# Side-chain swaps in a minibinder against Pantoea cypripedii lysozyme

Target, lysozyme from Pantoea cypripedii: MNTCYDKGIEISYCDGNEDISWQSIRDACVNHVFFKISEGVKSQDSLFVKHWADARNAGFELGAWHDFTFSAGDIRTQLRNIIAALKATKFNPGLDKLALRLNITGTEGIRSSDVLEAFHTLLEWVCLNGLHGKKPYICCSTDVWEGLRGWQDYDFHDFPLWLIDQNETRLTLPIPWKVNNKMWTIRQYRQTCQIAGIEAPVALNYVYRDRPSY

Starting binder: MSRRRGLRRILSANPRPARPSPTDNDFFDVLYETVDDDAEFFRIAIRYLARRYGLSDAEVDALRRAVR

All structures and binding outcomes here are computer predictions, not laboratory measurements.

## Asn25→Arg/Asp29→Glu/Arg47→Glu

The starting binder is the first template, the design against which a candidate is compared. On its second helix, Asn25 has no lasting target contact and Asp29 forms a salt bridge with the target's Arg76. Arg47, on the third helix, rests against target Leu128.

The candidate is predicted to boost binding and becomes the template. Glu29 bridges both Arg76 and Arg80 of the target, and binder Val30 gains contact with Arg80. Glu47 still meets Leu128, while Arg25 stays free. Glutamate's extra reach plausibly helps, though no swap is isolated.

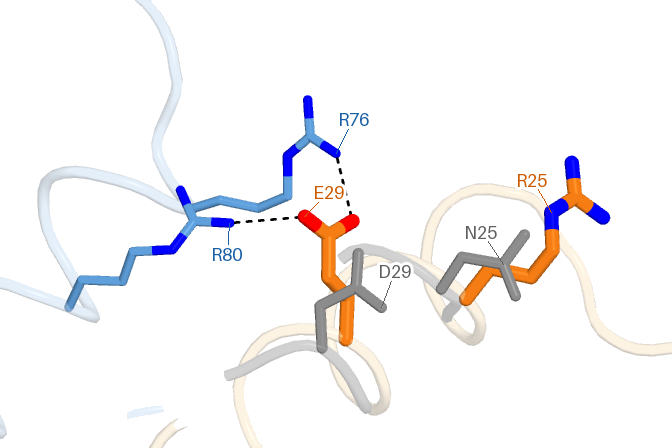
Asp29→Glu and Asn25→Arg with target Arg76 and Arg80, showing old side chains in gray, new ones in orange and target residues in blue. Only one of the repeated predictions is pictured each time, with dashes for its possible hydrogen bonds; the text goes by what most predictions agree on, which may be fewer bonds.

## Arg3→Lys/Arg19→Gln/Asp61→Glu

These binder positions, in the first helix, a loop and the fourth helix, lack stable target contacts. Predicted binding is essentially unchanged, and the template stays. The replacements also remain unengaged, which probably explains the tolerance.

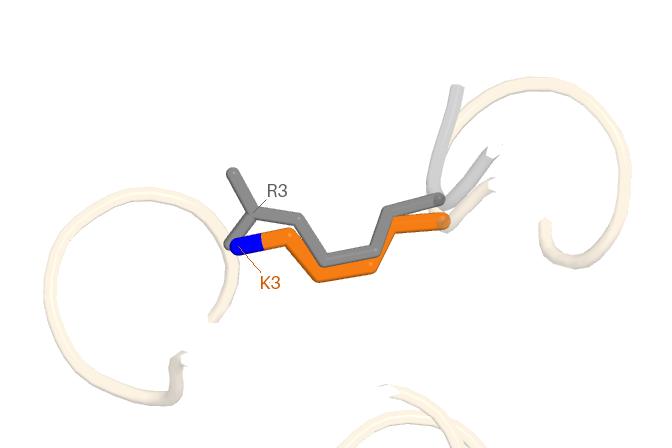
Arg3→Lys, with no target residue in range.

## Glu29→Gln/Leu31→Phe/Ile44→Leu

In the template, Glu29 pairs with target Arg76 and Arg80, Leu31 touches target Asn129, and Ile44 lies against target Leu128.

These swaps are predicted to diminish binding sharply and are dropped. The binder cannot be reliably placed, so its new contacts are unknown. Glutamine lacks the charge for salt bridges, and the other swaps may disturb a close fit.

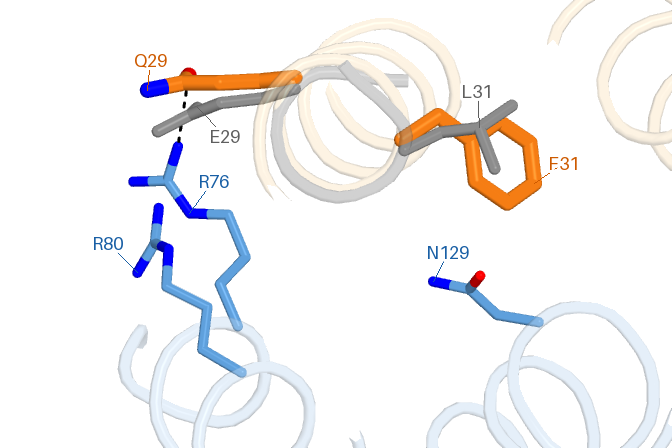
Glu29→Gln and Leu31→Phe with target Arg76, Arg80 and Asn129.

## Arg3→Lys/Arg19→Gln/Val35→Ser

Binder Arg3 and Arg19 are unengaged, while loop residue Val35 grazes target Lys87 and Asn129.

Predicted binding holds level, leaving the template in place. Ser35 loses those faint contacts, but binder Asp36 gains a salt bridge to Lys87 and binder Ile44 reaches Asn129. Val35 may contribute little, or the changes may offset each other.

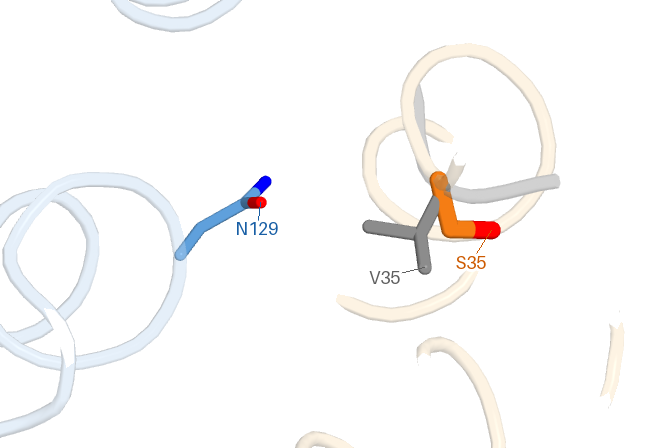
Val35→Ser beside target Asn129.

## Ser2→Thr/Arg5→Glu/Arg19→Gln

All three residues lie early in the binder chain and make no sustained target contact. No real shift in binding is predicted, so the template stands. The new side chains stay off the interface, where even a charge reversal appears acceptable.

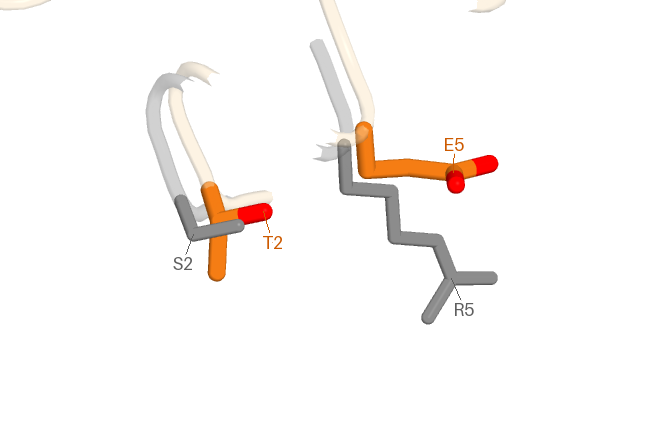
Ser2→Thr and Arg5→Glu, with no target residue nearby.

## Leu31→Phe/Thr34→Glu/Val35→Gln

Binder Leu31 touches target Asn129, and Val35 skims that residue and target Lys87. Binder Thr34 nestles against target Ile83 and hydrogen-bonds to Asn129, with a backbone hydrogen bond to Lys87.

The combination is predicted to diminish binding greatly and is set aside. No dependable arrangement emerges. A long, charged glutamate may suit the space beside Ile83 poorly, but Phe31, now in a second heavy loss, is also suspect.

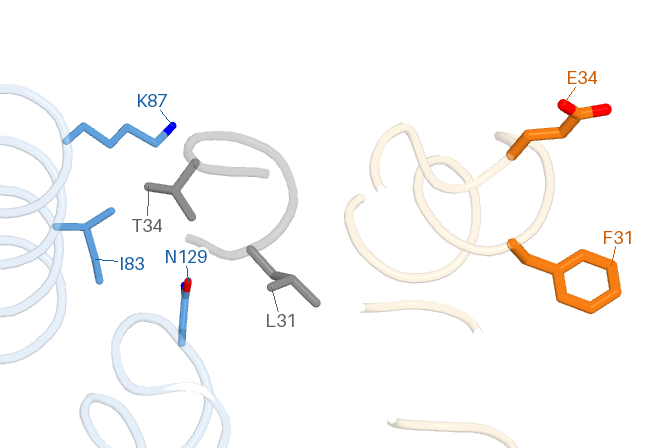
Thr34→Glu and Leu31→Phe overlaid on the template's pose, with target Ile83, Lys87 and Asn129.

## Phe27→Met/Glu29→Arg/Glu33→Arg

On the binder's second helix, Phe27 contacts target Trp125, Leu128 and Asn129. Binder Glu29 bridges target Arg76 and Arg80, and Glu33 also pairs with Arg80.

Binding is predicted to diminish steeply, and the template is kept. The candidate's placement is uncertain. Arginines facing arginines would probably repel, while methionine gives up the flat ring that lay against Trp125.

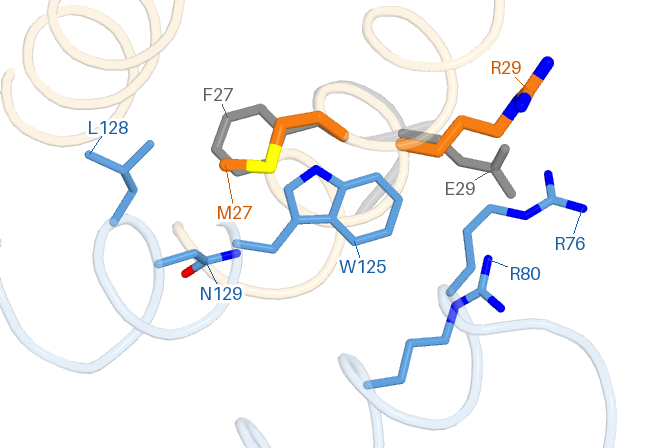
Phe27→Met and Glu29→Arg overlaid on the template's pose, with target Arg76, Arg80, Trp125, Leu128 and Asn129.

## Thr23→Leu/Phe27→Tyr/Tyr48→Asp

Binder Thr23 leans on target Trp125, Phe27 on target Trp125, Leu128 and Asn129, and Tyr48 on Leu128.

This set is predicted to diminish binding severely and goes no further. The model finds no convincing complex. Aspartate puts a charge where a ring covered leucine, and tyrosine's hydroxyl may be hard to accommodate at position 27, though Leu23 could also contribute.

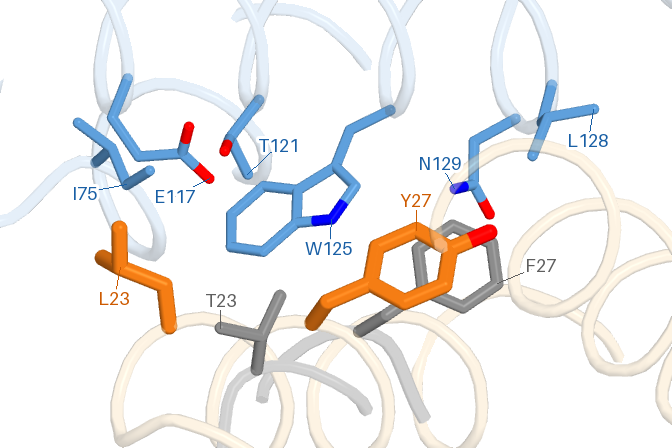
Phe27→Tyr and Thr23→Leu with target residues including Thr121, Trp125, Leu128 and Asn129.

## Arg5→Glu/Arg19→Gln/Ala45→Val

Neither binder Arg5 nor Arg19 holds a target contact, nor does Ala45 in the third helix.

Together the swaps are predicted to boost binding, making this the new template. None of the replacements engages the target, but binder Phe27 now reaches target Leu79. Glu5 and Gln19 were neutral alongside Thr2, which points toward Val45, although it is never tried alone. Its extra bulk might adjust how the binder's helices sit together; the contacts leave the cause open.

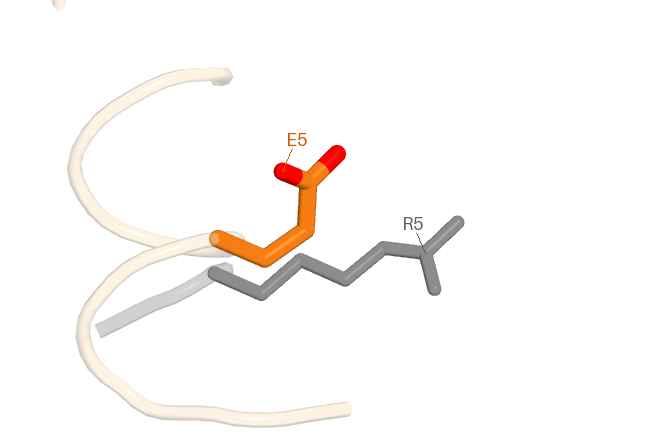
Arg5→Glu, with no target residue close enough to show.

## Phe27→Asn/Glu29→Lys/Glu33→Leu

Template Phe27 now meets target Leu79, Trp125 and Asn129. Glu29 pairs with target Arg76 and Arg80, and Glu33 with Arg80.

The swaps are predicted to diminish binding drastically, so the template remains. With the binding geometry unresolved, the explanation is inferred: asparagine offers little nonpolar surface, lysine would repel the arginines, and leucine cannot form a salt bridge.

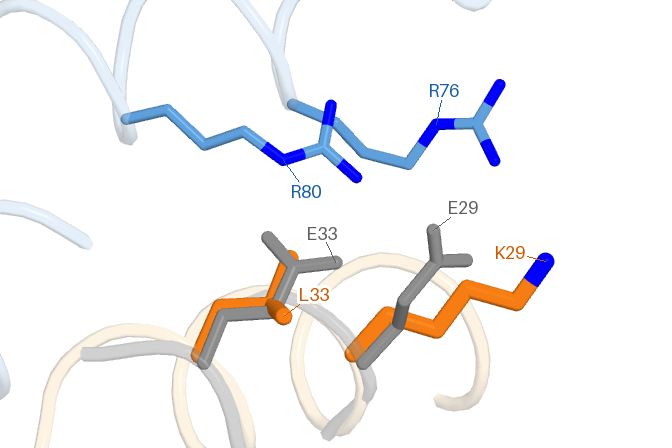
Glu29→Lys and Glu33→Leu overlaid on the template's pose, with target Arg76 and Arg80.

## Arg16→Lys/Asp57→Pro/Arg65→Ala

Binder Arg16 sits in a loop and the others in the fourth helix, all without persistent target contact. Binding is predicted to stay about the same, and the swaps are not adopted. They add no contacts. Proline may be tolerated because position 57 lies near the start of its helix.

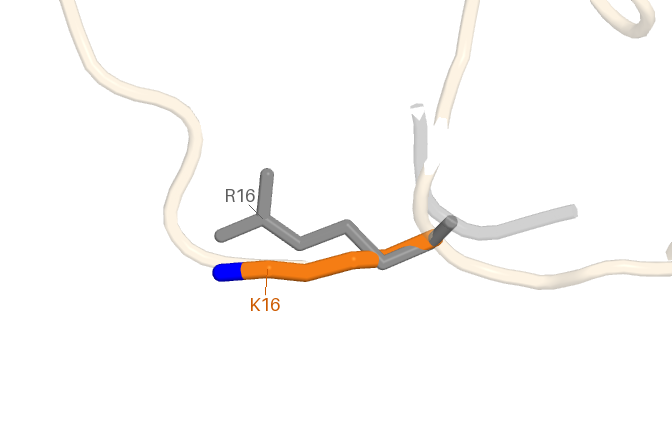
Arg16→Lys, with no neighboring target residue.

## Ser12→Ala/Asp37→Ser/Asp57→Pro

Ser12 in the binder's first helix, Asp37 in a loop and Asp57 in the fourth helix form no regular target contacts. The predicted effect on binding is negligible, and the template carries on. The replacements are equally detached, so the interface probably has little use for these side chains.

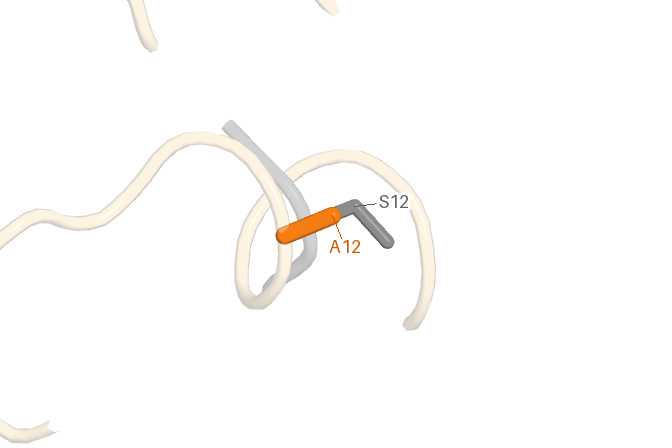
Ser12→Ala, with no target residue in view.

## Glu33→Met/Glu40→Lys/Arg51→Ala

Binder Glu33 forms a salt bridge with target Arg80. On the binder's third helix, Glu40 brushes target His132 and Arg51 lies against target Leu128.

The candidate is predicted to diminish binding by a wide margin and is discarded. Its position on the target is unclear. Methionine forfeits the charge pairing and alanine removes cover from Leu128; either could matter, as could the charge reversal at position 40.

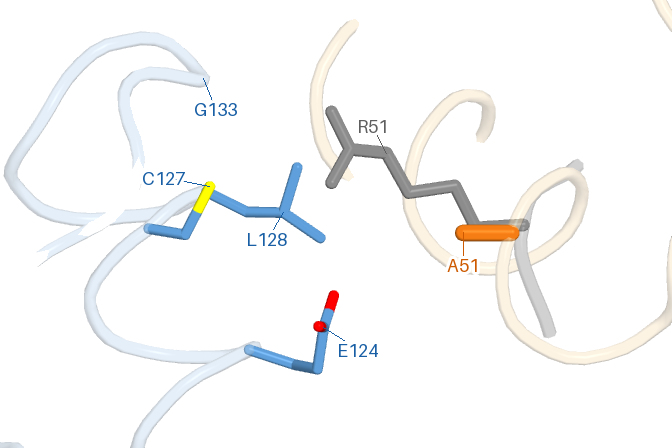
Arg51→Ala with target Glu124, Cys127, Leu128 and Gly133.

## Thr34→Gln/Asp36→Gln/Tyr48→Leu

Binder Thr34 contacts target Ile83, Lys87 and Asn129. In this template, Asp36 forms a salt bridge with Lys87, and Tyr48 covers target Leu128.

Here binding is predicted to diminish substantially, and the template is retained. No trustworthy pose results. Gln36 cannot keep the salt bridge, and Leu48 offers less surface. Glutamine, like glutamate earlier, may be too long for position 34.

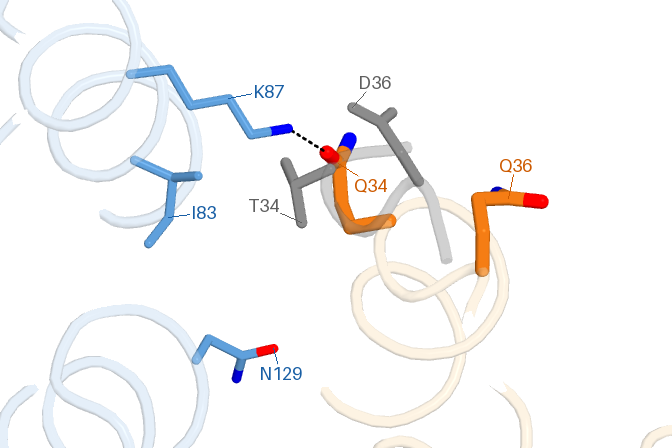
Thr34→Gln and Asp36→Gln with target Ile83, Lys87 and Asn129.

## Phe27→Gln/Leu31→Glu/Glu33→Lys

Along the binder's second helix, Phe27 touches target Leu79, Trp125 and Asn129, Leu31 adjoins Asn129, and Glu33 pairs with target Arg80.

These swaps are predicted to diminish binding heavily and are left behind. The model cannot settle on a docking arrangement. Two nonpolar side chains turn polar and a positive charge faces Arg80, all plausible liabilities.

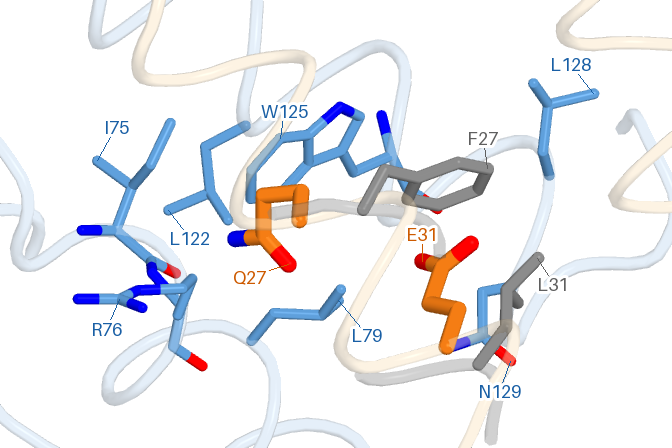
Phe27→Gln and Leu31→Glu overlaid on the template's pose, with target residues including Leu79, Trp125, Leu128 and Asn129.

## Glu29→Asp/Glu47→Asp/Tyr48→Ile

Binder Glu29 spans target Arg76 and Arg80, while Glu47 and Tyr48 both rest on target Leu128.

The candidate is predicted to diminish binding, though less than the other losses, and the template stays. Asp29 holds no lasting contact, Asp47 only grazes Leu128, and Ile48 still meets it. Binder Arg51 gains contact with target Glu124, and binder Arg52 forms a salt bridge to it. The shorter acids may lack reach, but Asp29 did pair with Arg76 in the starting binder, so its surroundings probably matter too.

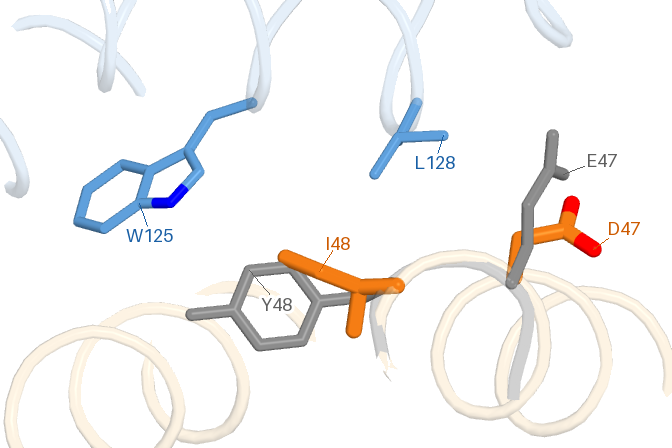
Tyr48→Ile and Glu47→Asp with target Trp125 and Leu128.

## The resulting binder

The best design carries Arg5→Glu/Arg19→Gln/Asn25→Arg/Asp29→Glu/Ala45→Val/Arg47→Glu. These swaps are predicted to boost binding over the start, and the interface is modelled with confidence.

Final binder: MSRREGLRRILSANPRPAQPSPTDRDFFEVLYETVDDDAEFFRIVIEYLARRYGLSDAEVDALRRAVR

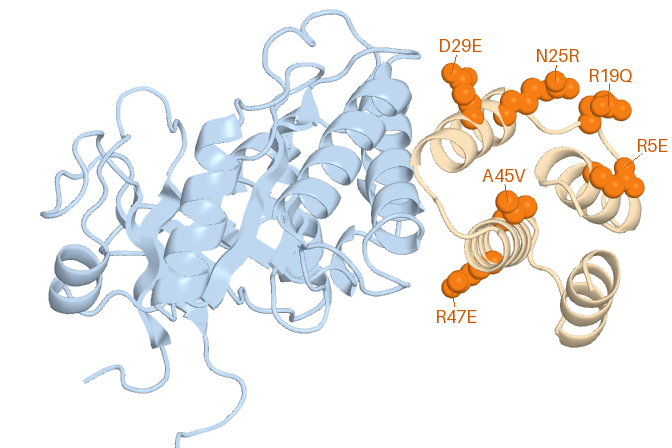
The final complex, with the target in pale blue, the binder in pale orange and side chains that differ from the start as orange spheres.

## What this target wants from a binder

The predictions favor acids facing the target's basic residues: binder Asp26 at Arg76, Glu29 at Arg76 and Arg80, Glu33 at Arg80, and Asp36 at Lys87.

They also favor close nonpolar contact. On the binder's second helix, Phe27 meets target Leu79 and Trp125, Val30 meets Leu79, and Leu31 meets Asn129. Compact Thr34 fits against target Ile83 while hydrogen-bonding to Lys87 and Asn129. On the third helix, Ile44, Glu47, Tyr48 and Arg51 surround target Leu128, and valine at position 45 may help indirectly.

The changes to avoid are neutral or positive side chains at binder positions 29 and 33, longer ones at 34, and replacement of Phe27, Leu31 or Tyr48. Every candidate with one of these has weaker predicted binding, although the swaps always come in groups, so individual blame is uncertain. The positions sampled in the binder's first and fourth helices appear far more tolerant.